Mutating an antibody Fv against a thioredoxin-2-like protein from Diorhabda

The binder covered a largely nonpolar surface of the Diorhabda thioredoxin-2-like protein, made up of the tryptophan and proline of its Trp-Cys-Ala-Pro-Cys motif, neighboring loops and parts of nearby helices. All structures and binding outcomes described here were predicted from computer models, and none was measured.

Target sequence: MKILCDRSINIYLNMLVKITDETHMQQQMTEYEQSDQLLVIEFFATWCAPCRAFAPKLAEIAETVPYVPFLLVDVDDCDEIAATYKVMATPYFIFLKRGQVVDKFAGANLEKFKNIIDEHSIAPETVTAVA

Starting Fv sequence: VH: QVQLVESGGGVVQPGRSLRLSCAASGFTFSKHMMHWVRQAPGKGLEWVAVMNQDGSFTDYVDSVKGRFTISRDNSKNTLYLQMNRLRAEDTAVYYCAREGIRPTKSGRFKEELGMDVWGQGTTVTVSS VL: DIQMTQSPSSLSASVGDRVTITCRASQGIDKFLGWYQQKPGKAPKRLIYAASKLASGVPSRFSGSGSGTEFTLTISSVQPEDFVTYYCLQDYTYPFTFGGGTKVEIK

This is the structural model for those sequences.
Amino acid sequence: MKILCDRSINIYLNMLVKITDETHMQQQMTEYEQSDQLLVIEFFATWCAPCRAFAPKLAEIAETVPYVPFLLVDVDDCDEIAATYKVMATPYFIFLKRGQVVDKFAGANLEKFKNIIDEHSIAPETVTAVA
Amino acid sequence: QVQLVESGGGVVQPGRSLRLSCAASGFTFSKHMMHWVRQAPGKGLEWVAVMNQDGSFTDYVDSVKGRFTISRDNSKNTLYLQMNRLRAEDTAVYYCAREGIRPTKSGRFKEELGMDVWGQGTTVTVSS
Amino acid sequence: DIQMTQSPSSLSASVGDRVTITCRASQGIDKFLGWYQQKPGKAPKRLIYAASKLASGVPSRFSGSGSGTEFTLTISSVQPEDFVTYYCLQDYTYPFTFGGGTKVEIK
């Protein structure tokens, strides 16, 4: 049981993925293009205090939806990715399913973020039997 | 030229409400995050609240959460602080302050630089 | 919340002296530290942002240094108008928090 909890914790921590470059971004997008999982992209900046304030709340939410990958894009490190997605403010959020944007918004609006997660996150088929 | 002017302070009894206003001029108000900061008599500065450019983000110091509401009207270049259920410890000079900005290297974003412009303050006294 | 411990709470100096004021953060705040000056009865004025960057119109005798948890404001040669109160502010995360202030007094 403890070993399984440790694996689950490690899996969940790995679902917060900091994007390093355009190749890494495309690799992640391709991986989830055929998935019914909700994919979340956050565009942030290190100088953005609302982004820093949101980060621990994002981490808490990620623990409750371990089947939802979160891609974290620093707009200064990855300026061309931010330009491709026409990001003009931070934090900025894009929500995708099967490669299609299902929602997006600017600003550190926690309630809106939670509502979109609740609306679109679908747990993998539930295992009803606990052996 | 760049100016912030607070108003709406006064003397009120505990439990009452006040609404402070901060009129902005000489700059594009809607491009800036805005703050309220207070200073009790003879005391240091205390940050109170922030609101981002379009109002979608706010935060408050714990002692005022649930009682104070920051708001803005970008068409009137005005920031507000609605203060409800006032207490003696809310007695202070209240300043509004603008978050400074500078274009990033790419030019696509505005880096935040702390509170660069302050008003002269409005005094709130809460006493029985 | 991040506690900012500012020291000293007051100091005495003569015109021309070098003055150093220190702030310590209860946790790492990177470079997100500002220094503010306040004259009696007046609003604060930003001197330094991002720990070390001089605000526009601020005399070059003011400088800031530090990162992480330890920060200093230095006035290289104190002038008559500098005998006022100084505050540090962390703007790393909310709530933003000020240091307790340092009153610089004429000896």

Binder residues are marked HC (heavy chain) or LC (light chain) and numbered sequentially along each chain, without an antibody numbering scheme. Unmarked residues belong to the target. Each variant was compared with the parent sequence, meaning the best design up to that point.

1. HC E112L, in CDR-H3, was predicted to be very harmful. HC Glu112 had rested against Trp47 and formed a hydrogen bond to the backbone of Ala49. A leucine side chain cannot make that bond, which may have mattered here, but the variant could not be placed reliably on the target. The starting design remained the parent.

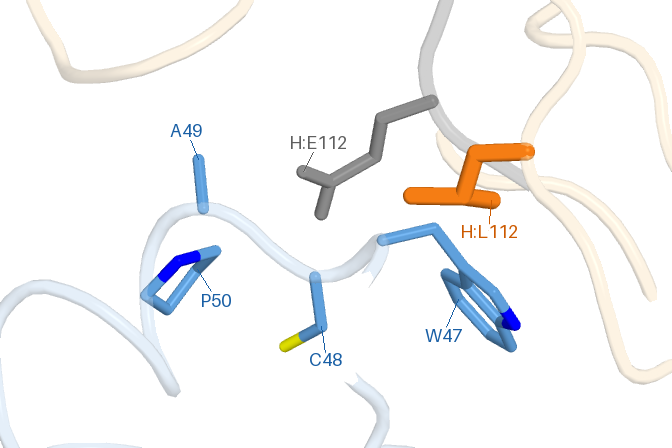
HC E112L is shown near Trp47, Cys48, Ala49 and Pro50, with the old side chain gray, the new one orange and target residues blue. The close-ups each come from a single predicted structure, whose polar contacts are dashed; the text goes by what most predictions agree on, which may be fewer bonds.

2. With HC F109V in CDR-H3 and LC F32Q in CDR-L1, computed binding went up sharply. HC Phe109 had spread across Trp47, Val75, Ala82 and the loop from Val87 to Thr90; the smaller valine kept Trp47, Val75, Val87 and Ala89. LC Gln32 gave up the phenylalanine's contact with Arg52 but stayed against Trp47 and hydrogen-bonded to its backbone. Elsewhere, HC Ser56 reached Asn109, HC Phe57 left Pro50, and LC Asp91 lost its backbone hydrogen bond to Arg52. A better fit, the new bond or both could have explained the gain. Both mutations were carried forward.

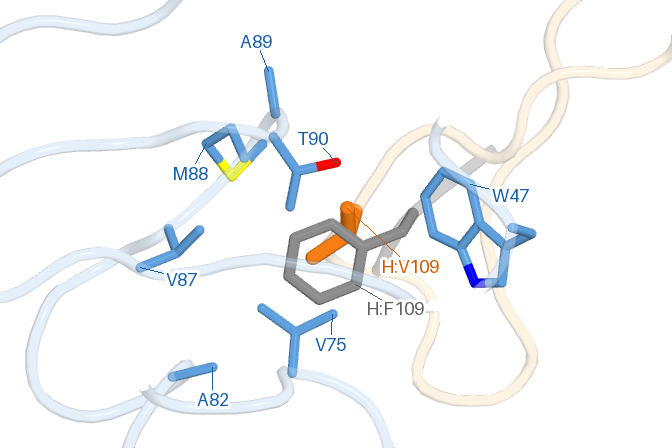
HC F109V is shown among Trp47, Val75, Ala82 and the loop from Val87 to Thr90.

3. HC E112L, made on the new parent, was predicted to be helpful and was retained. The hydrogen bond to Ala49 disappeared, as did one between HC Ser106 and Asp79, but HC Leu112 touched Pro50 as well as Trp47. Leucine plausibly suited these nonpolar rings. Since the same mutation had fared badly in variant 1, its value evidently depended on the two intervening changes.

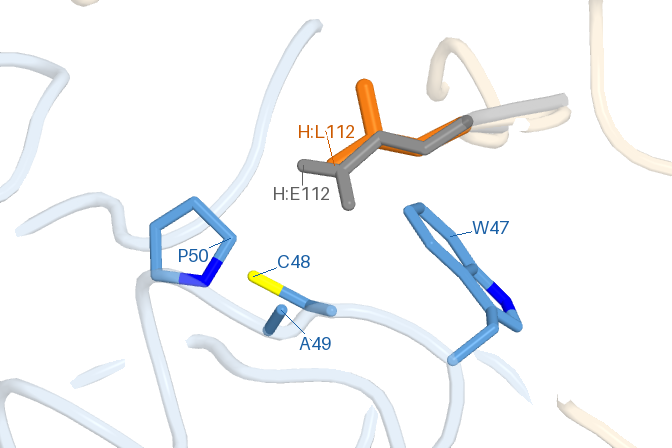
HC E112L is shown beside Trp47, Cys48, Ala49 and Pro50.

4. The pair HC F57D and HC V109T was expected to give a much weaker binder, and the parent was kept. HC Phe57, in CDR-H2, had lain against Ala53 and Ala108, while HC Val109 met Trp47, Val75, Val87 and, in this parent, Met88. No dependable complex emerged. Both mutations put polar groups against nonpolar surface, so either could have carried a cost for shedding water.

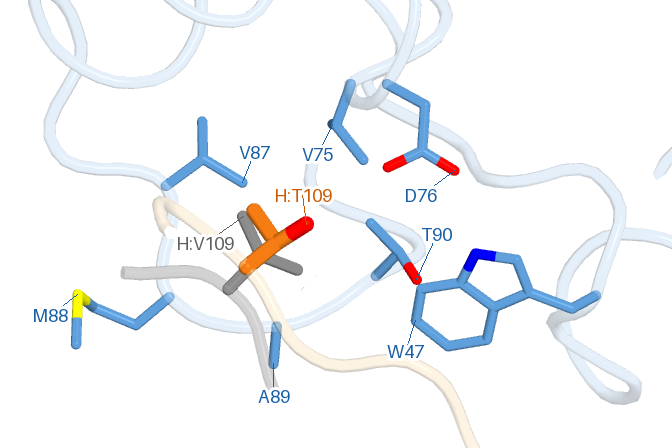
HC V109T is shown with Trp47, Val75, Asp76 and the loop from Val87 to Thr90.

5. HC V109G alone made the Fv far less likely to bind, by the model, and was discarded. Its position on the target was uncertain. Glycine removed the side chain that had sat among Trp47, Val75, Val87 and Met88, probably leaving a hydrophobic hollow unfilled and loosening CDR-H3.

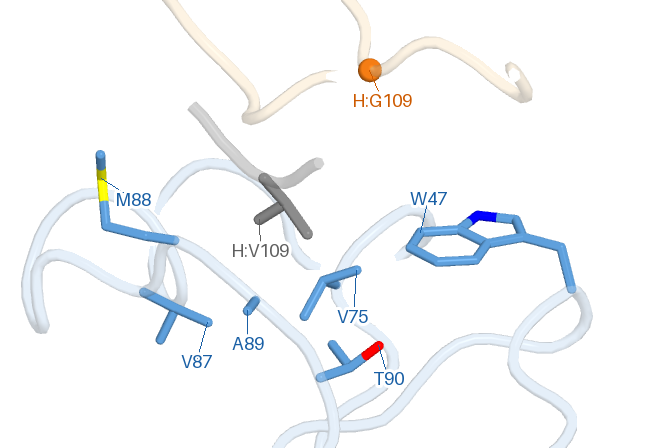
HC V109G is laid onto the parent's pose near Trp47, Val75, Val87 and Met88.

6. Computed binding fell steeply with HC L112I, so leucine stayed. Isoleucine still touched Trp47 but no longer reached Pro50. The two side chains are isomers of similar hydrophobicity, but isoleucine branches closer to the backbone, which suggested that shape mattered at this position.

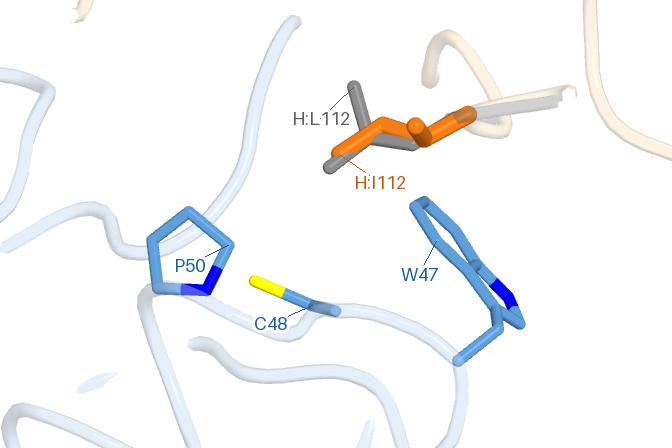
HC L112I is shown next to Trp47, Cys48 and Pro50.

7. HC F57Y with LC Y92P was predicted to be highly harmful and was not adopted. In the parent, HC Phe57 contacted Ala53 and Ala108, and LC Tyr92 of CDR-L3 leaned on Arg52 while hydrogen-bonding to it through the backbone. The variant had no trustworthy bound arrangement. Proline could have distorted CDR-L3, or the added hydroxyl could have fitted poorly beside the alanines.

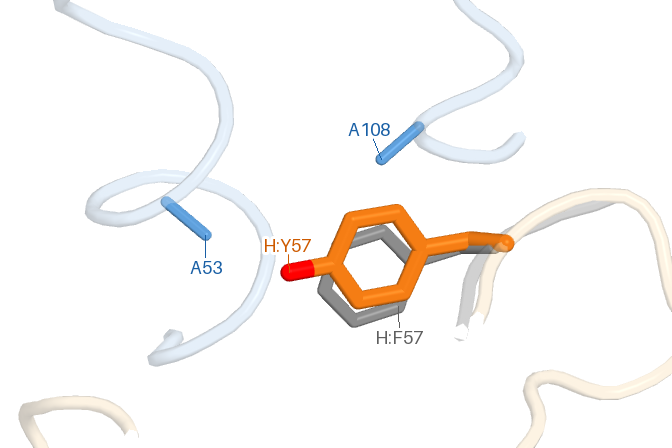
HC F57Y is superimposed on the parent's pose beside Ala53 and Ala108.

8. Combining HC S106G with LC Y94L sent computed binding far down, leaving the parent in place. HC Ser106, in CDR-H3, had touched Asp79, and LC Tyr94, in CDR-L3, had covered Ala49, Pro50 and Ala53. The model settled on no clear complex. Leucine may have been a poor substitute for a broad, flat ring, though added flexibility from glycine could also have contributed.

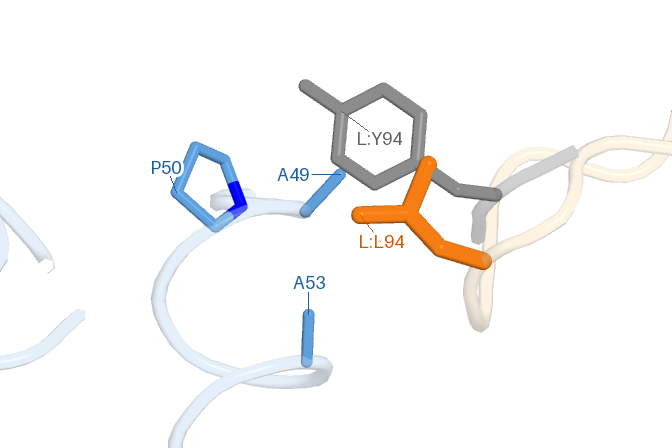
LC Y94L is shown facing Ala49, Pro50 and Ala53.

9. A much weaker binder was expected from HC V109F with HC L112H, and neither was kept. The restored phenylalanine reached Ala82, Ala89 and Thr90 in addition to Val75, Val87 and Met88, but missed Trp47. HC His112 retained Trp47 and lost Pro50. A hydrogen bond between the backbones of HC Lys110 and Met88 also vanished. The bulkier rings may have shifted CDR-H3, so that touching more of the target at one position came at a cost nearby.

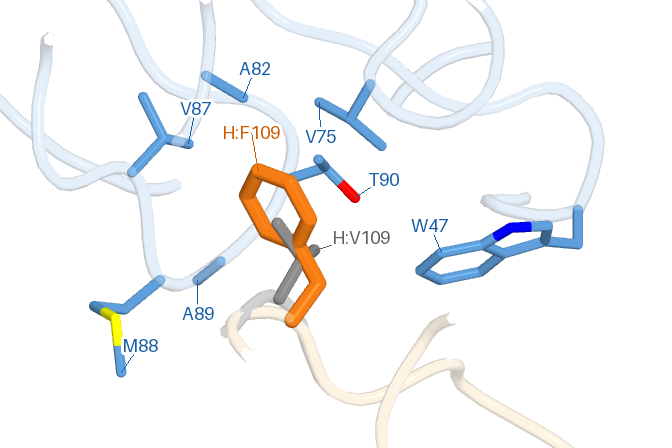
HC V109F is shown with Trp47, Val75, Ala82 and the loop from Val87 to Thr90.

10. HC R108Q and LC Y94S together left the Fv much less likely to bind, by the model, and were dropped. HC Arg108, in CDR-H3, had rested on Ala83, and the variant could not be positioned with confidence. Serine was probably too small to replace tyrosine over Ala49, Pro50 and Ala53. Glutamine also removed a positive charge near acidic Asp79, and the two effects could not be separated.

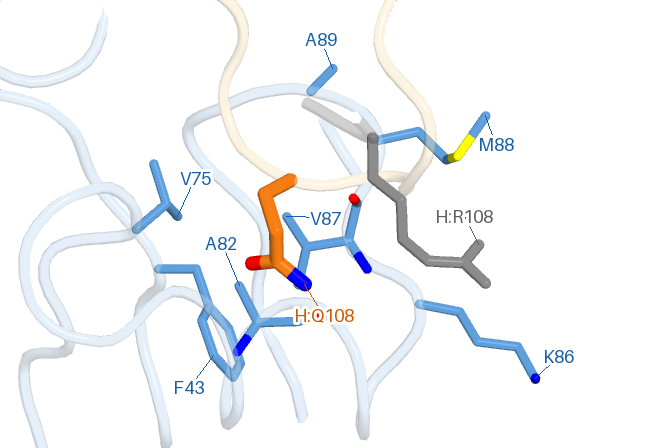
HC R108Q is laid onto the parent's pose near Val75, Ala82 and the stretch from Lys86 to Ala89.

11. HC R108Y with LC F96L was predicted to do severe harm, so the parent stood. HC Tyr108 kept Ala83 and added Lys86 and Met88, whereas LC Leu96, in CDR-L3, failed to hold the phenylalanine's contact with Ala49. HC Phe57 gained Pro50 and HC Ser106 gained Ala83. However, HC Thr104 left Trp47, HC Leu112 left Pro50, and the backbone bond from HC Lys110 to Met88 broke. The new contacts apparently did not make up for losses at the center of the site.

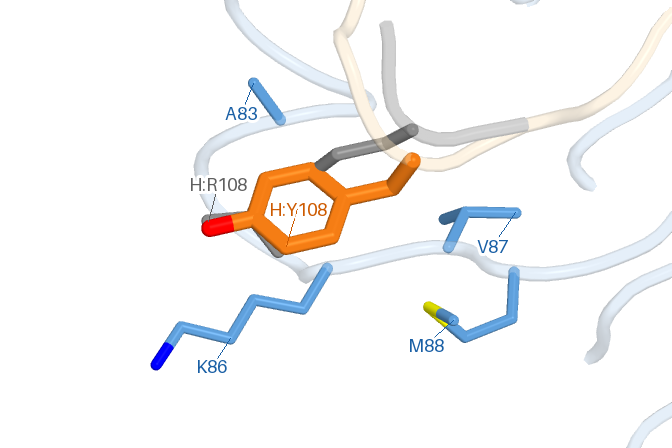
HC R108Y is shown alongside Ala83, Lys86, Val87 and Met88.

12. Computed binding dropped a long way with the CDR-H2 mutations HC S56T and HC F57L, which were set aside. Threonine touched Asn109 as serine had. HC Leu57 kept Ala108 but exchanged Ala53 for Pro50, while LC Tyr94 lost Pro50. Leucine may have disturbed the way the two chains shared the proline, although these modest shifts did not clearly explain so large a decline.

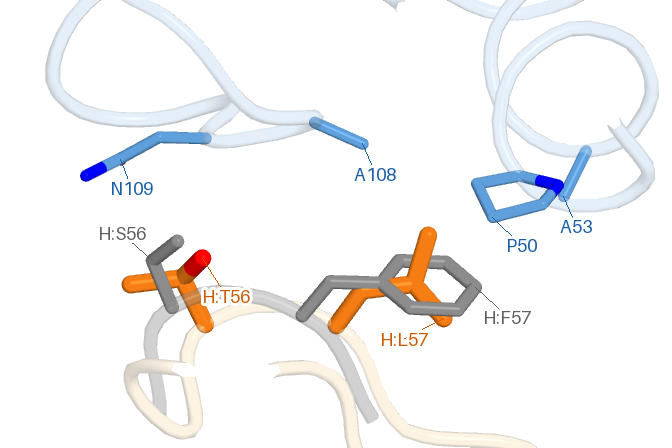
HC F57L and HC S56T are shown with Pro50, Ala53, Ala108 and Asn109.

13. LC D91S and LC Y92F, both in CDR-L3, were expected to give a stronger binder and entered the parent sequence. LC Ser91 only grazed Ala49, like the aspartate before it. LC Phe92 preserved both the contact with Arg52 and the backbone hydrogen bond to it, so the tyrosine hydroxyl appeared dispensable. HC Leu112 additionally reached Cys48. Removing a charge and a hydroxyl may have let the loops settle closer to the target, but neither mutation was tested alone.

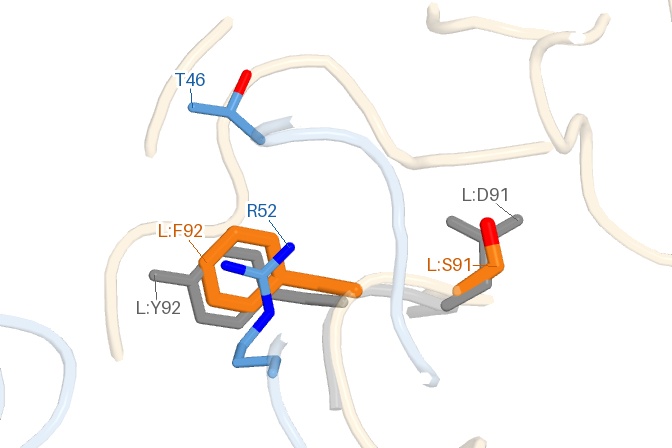
LC Y92F and LC D91S are shown near Thr46 and Arg52.

14. On its own, LC Y94M was predicted to be very harmful, and tyrosine was retained. No reliable complex was obtained. Methionine is hydrophobic but flexible, and probably could not reproduce the rigid face that tyrosine presented to Ala49, Pro50 and Ala53. This result also made the loss of tyrosine a plausible contributor in variants 8 and 10.

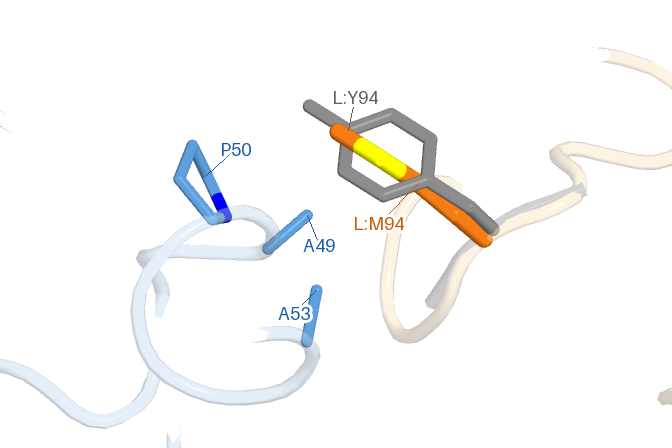
LC Y94M is overlaid on the parent's pose at Ala49, Pro50 and Ala53.

15. The model rated the Fv far less likely to bind after HC E111D in CDR-H3, and the mutation was rejected. HC Glu111 had lain against Trp47, but the variant's placement was unresolved. Aspartate keeps the charge and is shorter by one methylene group, so the longer chain was probably needed to meet the tryptophan or to support the loop's shape.

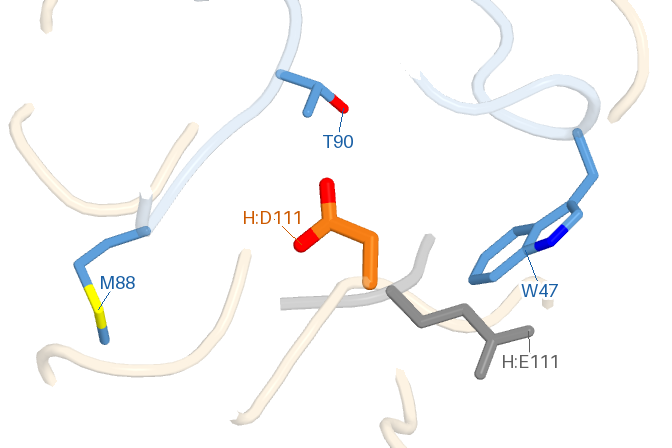
HC E111D is shown with Trp47, Met88 and Thr90.

16. HC S106D with LC Y94D lowered computed binding greatly and was not carried forward. The model again found no convincing complex. Judging from the parent's contacts, one new carboxylate would have faced Asp79, inviting repulsion, and the other would have replaced the ring over nonpolar Ala49, Pro50 and Ala53. Either could have been enough.

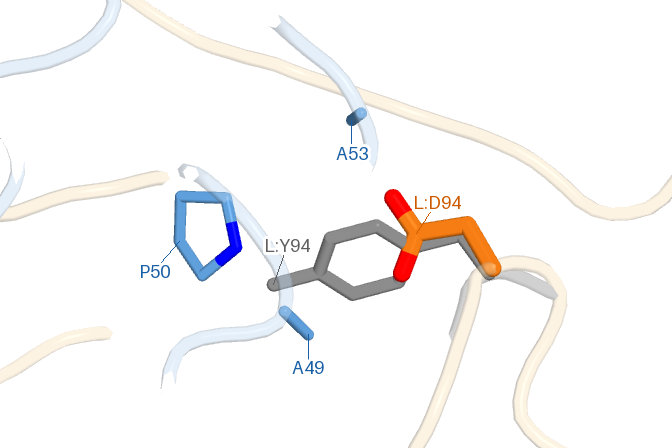
LC Y94D is placed on the parent's pose beside Ala49, Pro50 and Ala53.

17. HC S56L with LC Q32L was expected to bind much more weakly, and the parent was unchanged. HC Leu56 still touched Asn109. LC Leu32 stayed against Trp47 but could not make the glutamine's hydrogen bond to its backbone. HC Phe57 gained Pro50, while HC Arg108 lost Ala83, HC Leu112 lost Cys48 and LC Tyr94 lost Ala53. The missing bond may have helped to align the interface, though an effect of HC Leu56 could not be excluded.

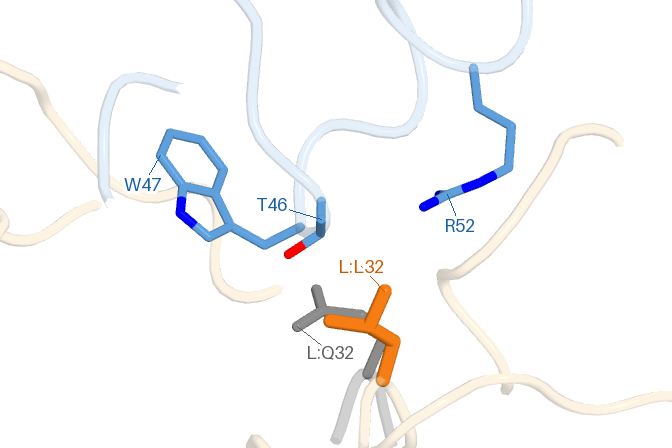
LC Q32L is shown beside Thr46, Trp47 and Arg52.

The best design overall was variant 13, carrying HC F109V, HC E112L, LC F32Q, LC D91S and LC Y92F. It was predicted to be a far stronger binder than the starting Fv, and its interface was modeled with confidence.

Final Fv sequence: VH: QVQLVESGGGVVQPGRSLRLSCAASGFTFSKHMMHWVRQAPGKGLEWVAVMNQDGSFTDYVDSVKGRFTISRDNSKNTLYLQMNRLRAEDTAVYYCAREGIRPTKSGRVKELLGMDVWGQGTTVTVSS VL: DIQMTQSPSSLSASVGDRVTITCRASQGIDKQLGWYQQKPGKAPKRLIYAASKLASGVPSRFSGSGSGTEFTLTISSVQPEDFVTYYCLQSFTYPFTFGGGTKVEIK

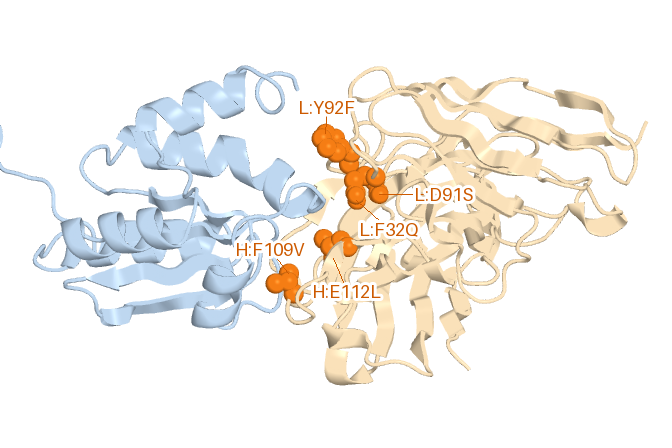
The final complex is shown with the target pale blue, the binder pale orange and side chains that differ from the start as orange spheres.

Taken together, the predictions favored a binder that surrounded Trp47 and covered the nonpolar surface around Pro50. The clearest preferences came from single mutations: a compact hydrophobic valine at HC 109 against Trp47, Val75 and Val87; full-length glutamate at HC 111 beside Trp47; leucine at HC 112 across Trp47, Cys48 and Pro50; and tyrosine at LC 94 over Ala49, Pro50 and Ala53. Leucine at HC 112 was favored only once HC Val109 and LC Gln32 were present.

Less directly, the paired mutations supported glutamine at LC 32 for bonding to the Trp47 backbone, an aromatic ring at LC 92 against Arg52, a small neutral residue at LC 91, and phenylalanines at HC 57 and LC 96 against the target's alanines. They also favored leaving HC Ser106 and HC Arg108 near Asp79 and Ala83, and preserving the backbone bond between HC Lys110 and Met88.

The predictions argued against removing the side chain at HC 109, replacing LC Tyr94 and, more tentatively, placing acidic groups on nonpolar patches or next to Asp79. Even conservative exchanges, such as leucine to isoleucine or glutamate to aspartate, were disfavored where they altered the fit around Trp47 and Pro50.